# A nanobody interface with Bacteroidota acyl carrier protein

The starting design is a nanobody (VHH) that meets its target, an acyl carrier protein from Bacteroidota, through CDR2, CDR3 and part of its framework.

Target sequence: MNVEQFIRRFAEQFDETPTHDFTVDTRFKENDEWSSMTALSLIAMVDESYSVRLTGDDIRQSSTIKDIYDIVSAKIPNQQA

Starting design: QVQLVESGGGLVQAGGSLRLSCAASGFTISTYAAAWYRQAPGKEREWVAAIDESGSKTRYADSVKGRFTISRDNAKNTVYLQMNSLKPEDTAVYYCNVDQLLSPEGGKEYWGQGTQVTVSA

Predicted complex (target, then binder):
């Protein structure tokens, strides 16, 4: 799974935050746009883009974009040896 | 005590409409974000639509956009899914899900039992 593309898709769920503000270390829950709808949008994006389910518990236990990336990556079947 | 109960499923011809309801009891739904999922035989459960706590914002899967409408009535403790222009591909068990996504002390998530929707050609 491409991390740069994941960050871009992640950032797209935030309408007013510039994409360049997002990195693997970004603490997304501290962003002023963080809301239940932003969380729902992430769940929807992960389902649509990666065909796996990101849960509310997954989001609650995460602090950074890397945390979400690692959870989503672990749910995708092995793509490359 | 705590329950989500879906209703309104059934058999309908292609092109028809159904309205699903998801009624909560034992807790107040107004602090929960809500979503509908569906699961066709032999497939994984997939996301269909979502609505925030107040009902002011909604989002839909591309496969249902323009045909389905999620809504809520917090005074009646109920979430709805209006399904129009139904296709055989919409045949599935539909599940209601609610979650306090932003709860800092650990969220509560509830699922309904599902209601069957069958769309005949």
């Amino acid at each position: 799974m491409n991390v740069e593309q994941f960050i871009r898709r992640f950032a797209e769920q935030f309408d007013e935050t510039p994409t360049h503000d997002f990195t693997v270390d970004t603490r997304f829950k501290e962003n002023d746009e963080w809301s239940s709808m932003t969380a729902l949008s992430l769940i929807a994006m992960v389902d649509e883009s990666y065909s796996v389910r990101l849960t509310g518990d997954d989001i609650r236990q995460s602090s950074t974009i890397k945390d979400i990336y690692d959870i989503v990556s672990a749910k995708i079947p092995n793509q490359q040896a | 005590q705590v329950q989500l109960v879906e209703s309104g499923g059934g058999l309908v011809q292609a092109g028809g409409s159904l309205r699903l309801s998801c009624a909560a009891s034992g807790f107040t739904i107004s602090t929960y974000a809500a979503a509908w999922y569906r699961q066709a035989p032999g497939k994984e459960r997939e996301w269909v639509a979502a609505i925030d706590e107040s009902g002011s914002k909604t989002r839909y899967a591309d496969s249902v956009k323009g045909r389905f409408t999620i809504s809520r009535d917090n005074a009646k403790n109920t979430v709805y899914l209006q399904m129009n222009s139904l296709k055989p591909e919409d045949t599935a068990v539909y599940y209601c899900n609610v979650d306090q996504l932003l709860s800092p002390e650990g969220g509560k998530e509830y699922w309904g039992q599902g209601t069957q929707v069958t769309v005949s050609a």

Numbering is sequential along each chain, without an antibody scheme. All structures and binding changes are computed, and none has been confirmed by measurement.

Binder A33, A50 and L101 surround L40 on a target helix, while binder L102 rests against target W34, S35 and S36. In CDR2, E53 hydrogen-bonds to target S36, and R59 reaches target Q13, S41 and E48. In CDR3, D99 and E109 form salt bridges with target R60 and R53, respectively. Replacements are always in the binder, and each variant is compared with the parent sequence, the best design up to that point.

## CDR2 and CDR3 around the target helix

With I51F+D99Q+L101F, the binder is predicted to bind far less avidly. The variant cannot be placed reliably, so its contacts are unknown. Neutral Q99 cannot keep the salt bridge to target R60, and a ring at 101 may fit poorly beside target A39 and L40.

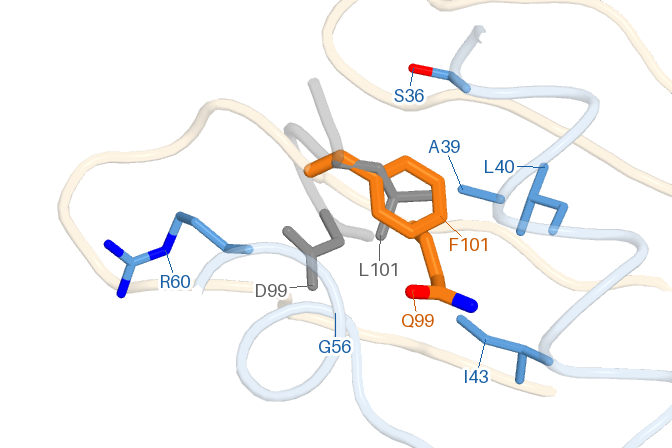
L101F and D99Q near target A39, L40 and R60, with old side chains gray, new ones orange and target residues blue. The close-ups each come from a single predicted structure, whose polar contacts are dashed; the text follows the consensus of the predictions, so the two can differ.

For R59E+D99E+L102M against the parent sequence, the predicted advantage lies with the parent. Binder E59 keeps a hydrogen bond to target S41 but loses Q13 and E48, whose charge it now shares. Binder E99 switches its salt bridge from target R60 to R53, and M102 lacks the contact with target W34.

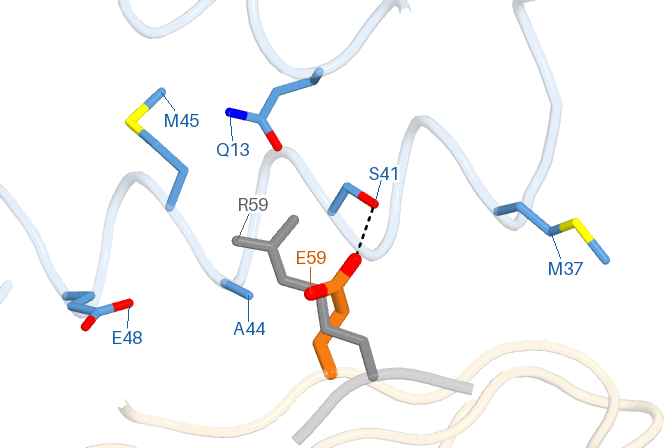
R59E beside target Q13, S41 and E48.

Following E53D+L102F+E109D, predicted binding is greatly reduced, and no dependable pose emerges. Both acids keep their charge but shorten, possibly falling short of target S36 and R53. The ring at binder 102 could also crowd target residues 34–36.

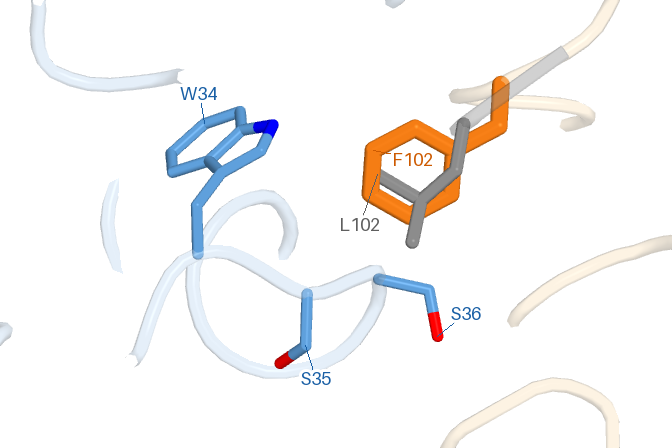
L102F beside target W34, S35 and S36.

The I51L+S103T+G107S variant is expected to bind about as tightly as the parent sequence, which is retained. Binder 51 only grazes the target helix before and after, as 103 and 107 do target R60, which probably explains the tolerance.

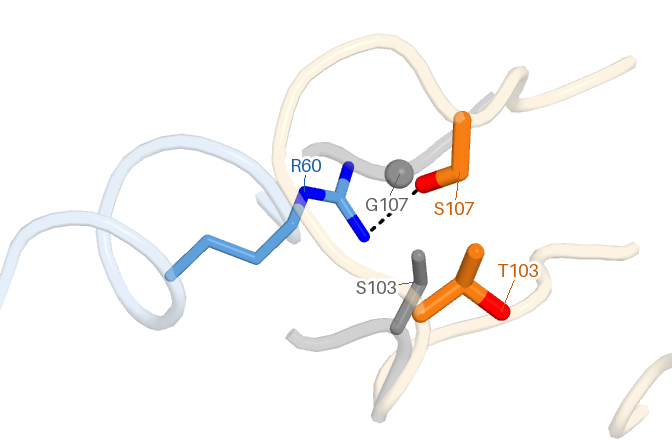
G107S and S103T near target R60.

With I51V+E53N+E109Q, the binder is predicted to bind less avidly, and its placement is uncertain. Glutamine at 109 cannot form the salt bridge to target R53, and the shorter, neutral N53 may be a poorer partner for the hydroxyl of target S36.

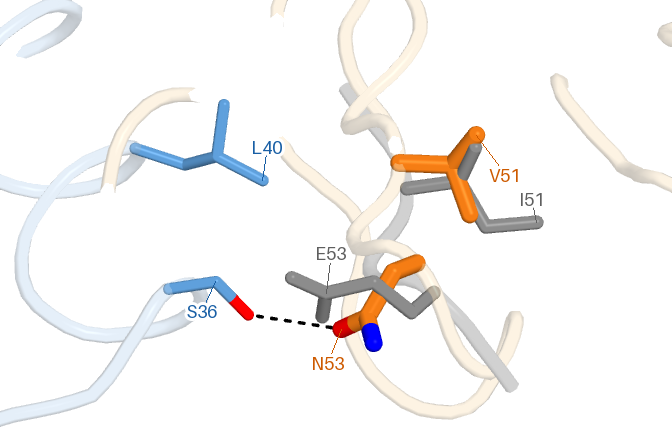
E53N and I51V near target S36 and L40.

Between Q100N+G107Y and the parent sequence, the binding prediction favors the parent. Binder Y107 gains contact with target G56, D57 and R60, but the backbone hydrogen bond from binder 100 to R60 disappears. That loss may outweigh the added surface.

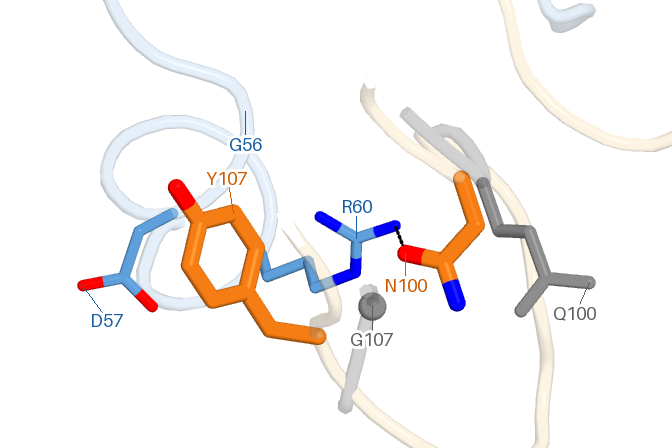
G107Y and Q100N with target G56, D57 and R60.

Following R59Q+L101S+G107K, predicted binding drops sharply, with no reliable pose. Binder Q59 gives up the charge that paired with target E48, serine at 101 offers little to nonpolar target A39 and L40, and K107 puts a positive charge near target R60. Any of these could contribute.

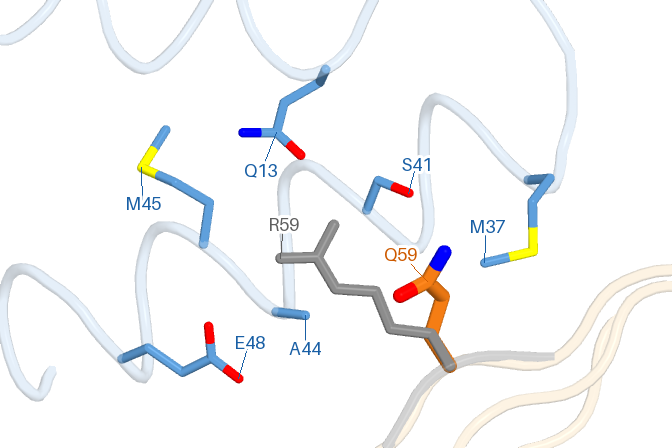
R59Q laid onto the earlier pose, near target Q13, S41 and E48.

The I51F+R59Y+N97M variant is expected to bind far less tightly than the parent sequence. No trustworthy pose is available to explain this. Binder I51 and N97 had only marginal contacts, but the new aromatic rings may be hard to accommodate in CDR2.

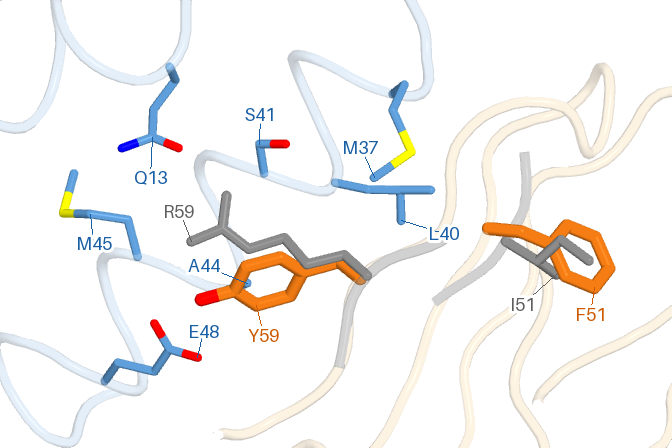
R59Y and I51F laid onto the earlier pose, near target M37, L40 and S41.

## The CDR3 tip and the helix face

With E105Q+G106T, the binder is predicted to bind more avidly, and this variant becomes the parent sequence. Binder 105, previously without a steady contact, now hydrogen-bonds through its backbone to target R60. T106 meets target D57, although binder L102 loses target W34. Removing a negative charge near D57 may also help.

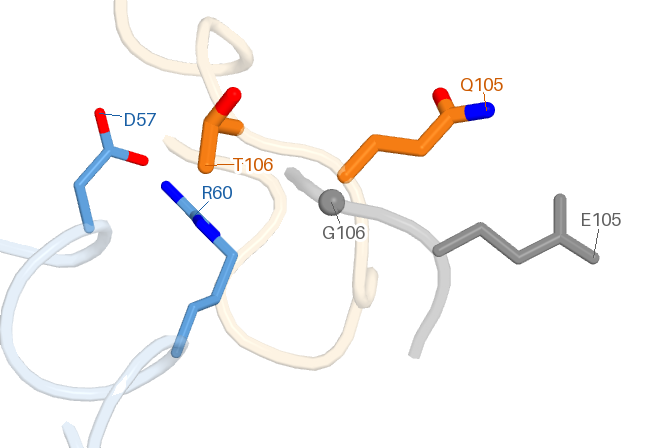
G106T and E105Q beside target D57 and R60.

For D52E+R59Y+L102S against the parent sequence, the predicted advantage goes to the parent. Binder E52 and Y59 both engage target M37, but the links from 59 to target Q13 and E48 are lost. The small S102 only brushes target S36, and binder Q100 loses its backbone hydrogen bond to target R60.

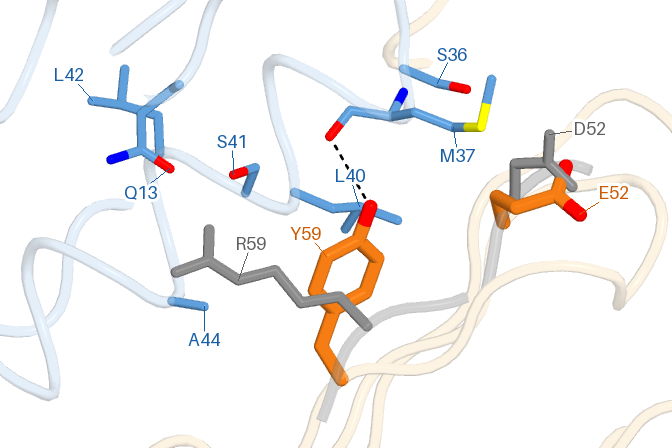
R59Y and D52E near target M37, L40 and S41.

Following L101G+G107F, predicted binding is much reduced, and the pose is unresolved. Glycine removes the side chain that covered target A39 and L40, a plausible cause. Phenylalanine could also disturb the backbone hydrogen bond that binder G107 makes to target D57 in this parent.

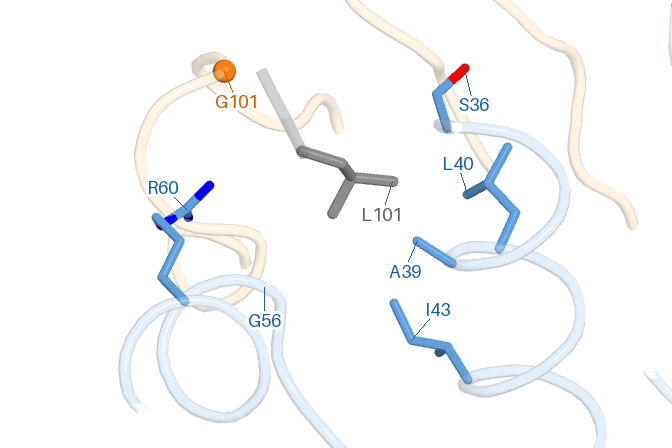
L101G laid onto the earlier pose, near target A39 and L40.

The K57G+R59L+L102M variant is expected to bind far more tightly than the parent sequence, and takes its place. Binder L59 trades arginine's polar bonds for contact with target M37, L40 and S41, while G57 largely withdraws from M37. Binder M102 reaches target W34, though L101 loses target A39.

Leucine plausibly suits this mostly nonpolar patch better than the polar or aromatic residues tried at 59. The credit remains shared, however, and L102M also appeared in a variant predicted to be weaker.

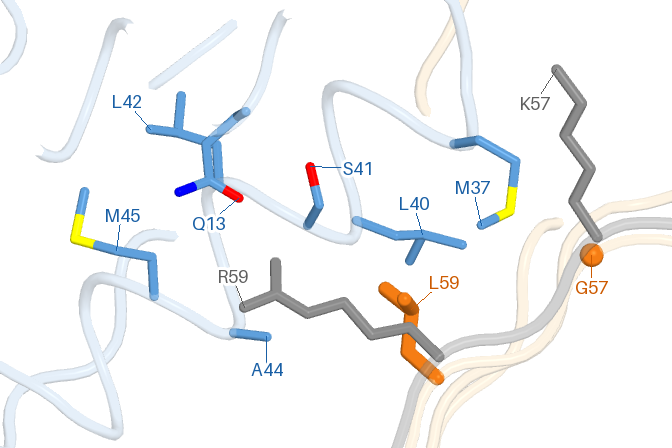
R59L and K57G beside target M37, L40 and S41.

## CDR2 against target S36, M37 and L40

With E53Q+G57M, the binder is predicted to bind far less avidly. Binder Q53 still hydrogen-bonds to target S36 and M57 adds contact with target M37, so the contacts do not explain the drop. The lost charge or the lost flexibility of glycine may matter.

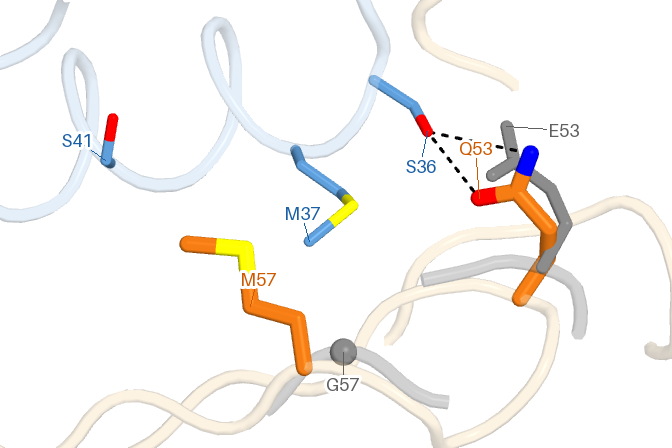
E53Q and G57M near target S36 and M37.

Between D52T+G107N and the parent sequence, predicted binding is about a tie, and the parent stays. Binder 52 still lies against target M37. Binder 107 keeps its bond to target D57, which uses the backbone and needs no particular side chain.

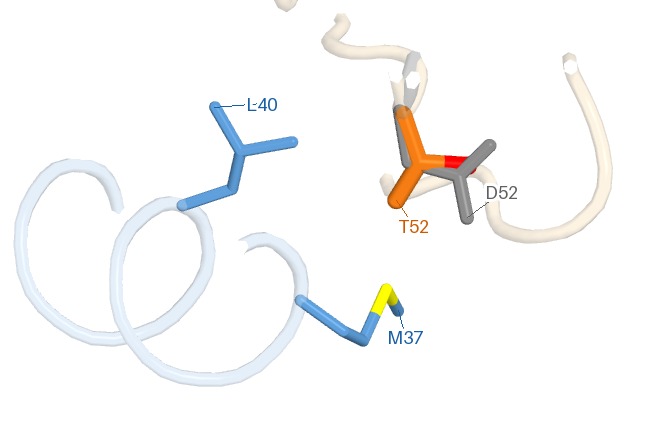
D52T near target M37 and L40.

Following A50L+T58S, predicted binding is reduced. Binder 50 still contacts target L40, and 58 remains at the fringe of target M37. Leucine may be too large for the space, though the contacts show no clear cause.

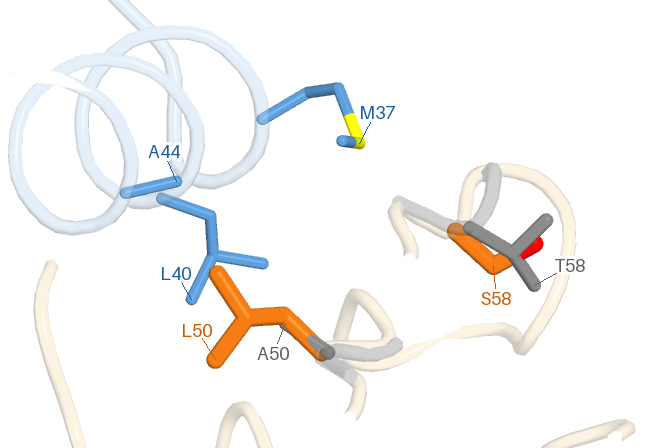
A50L and T58S near target M37 and L40.

## The CDR loops across target L40 and R60

The A33V+Q100N+G107Y variant is expected to bind more tightly than the parent sequence, and is carried forward. Binder V33 keeps contact with target L40. Y107 lies across target G56, D57 and R60 while keeping the hydrogen bond to D57, and N100 retains its backbone bond to R60. Binder L101 moves from target L40 to G56 and I59 and adds a backbone bond to R60. The D99 salt bridge and the T106 contact with target D57 are lost.

Q100N+G107Y was unfavorable in the starting design, so the difference may come from A33V, the intervening replacements or both.

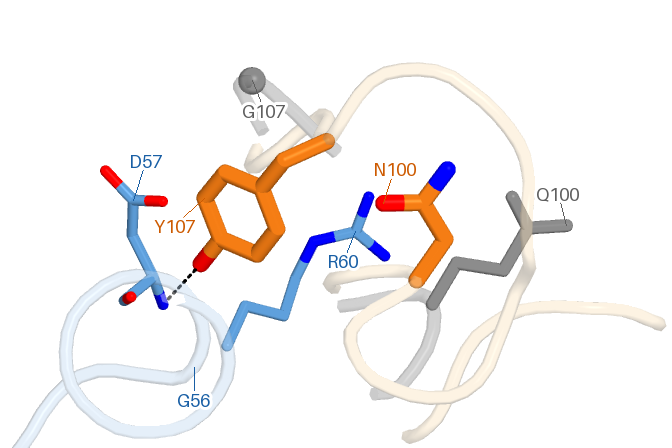
G107Y and Q100N with target G56, D57 and R60.

With E53G+G57L+N100W, the binder is predicted to bind far less avidly. The pose shifts: binder L57 meets target L40 and S41, but framework W47 loses target A44, D47 and E48. Binder G53 holds target S36 through its backbone, and W100 forfeits the bond to target R60 without finding a steady contact. Bulk at 57 or 100 may be what displaces the binder.

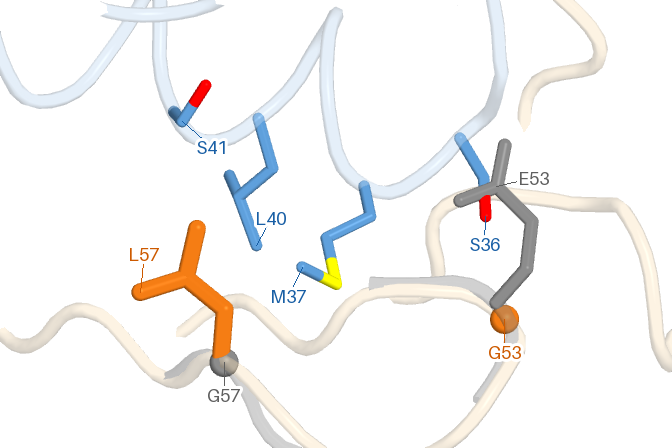
G57L and E53G near target S36, L40 and S41, with the old binder laid onto the new pose.

## The assembled interface

The best design overall carries A33V+K57G+R59L+Q100N+L102M+E105Q+G106T+G107Y. It is predicted to bind far better than the starting design, with a confidently modelled interface.

Final design: QVQLVESGGGLVQAGGSLRLSCAASGFTISTYVAAWYRQAPGKEREWVAAIDESGSGTLYADSVKGRFTISRDNAKNTVYLQMNSLKPEDTAVYYCNVDNLMSPQTYKEYWGQGTQVTVSA

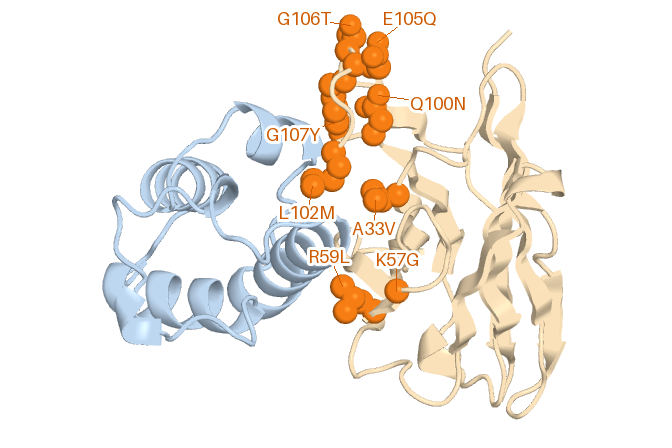
The final complex, with the target pale blue, the binder pale orange and side chains that differ from the start as orange spheres.

The predictions favor modestly sized nonpolar side chains around target M37 and L40: binder V33, A50 and L59, with glycine at 57. In CDR3 they favor L101 against target A39 and I59, M102 along target residues 34–36, and, in this background, Y107 across target G56, D57 and R60. Target R60 is held by backbone hydrogen bonds from binder 100, 101, 103 and 105, and the original salt bridge to it appears dispensable. Binder E53 at target S36, E109 at target R53, and framework W47 and W111 complete the interface.

The predictions argue against replacing E53, L101 or E109, against large residues at 50, 57 or 100, and against aromatic rings at 51, 59 or 102. Because every variant combines replacements, these preferences are inferences about individual positions.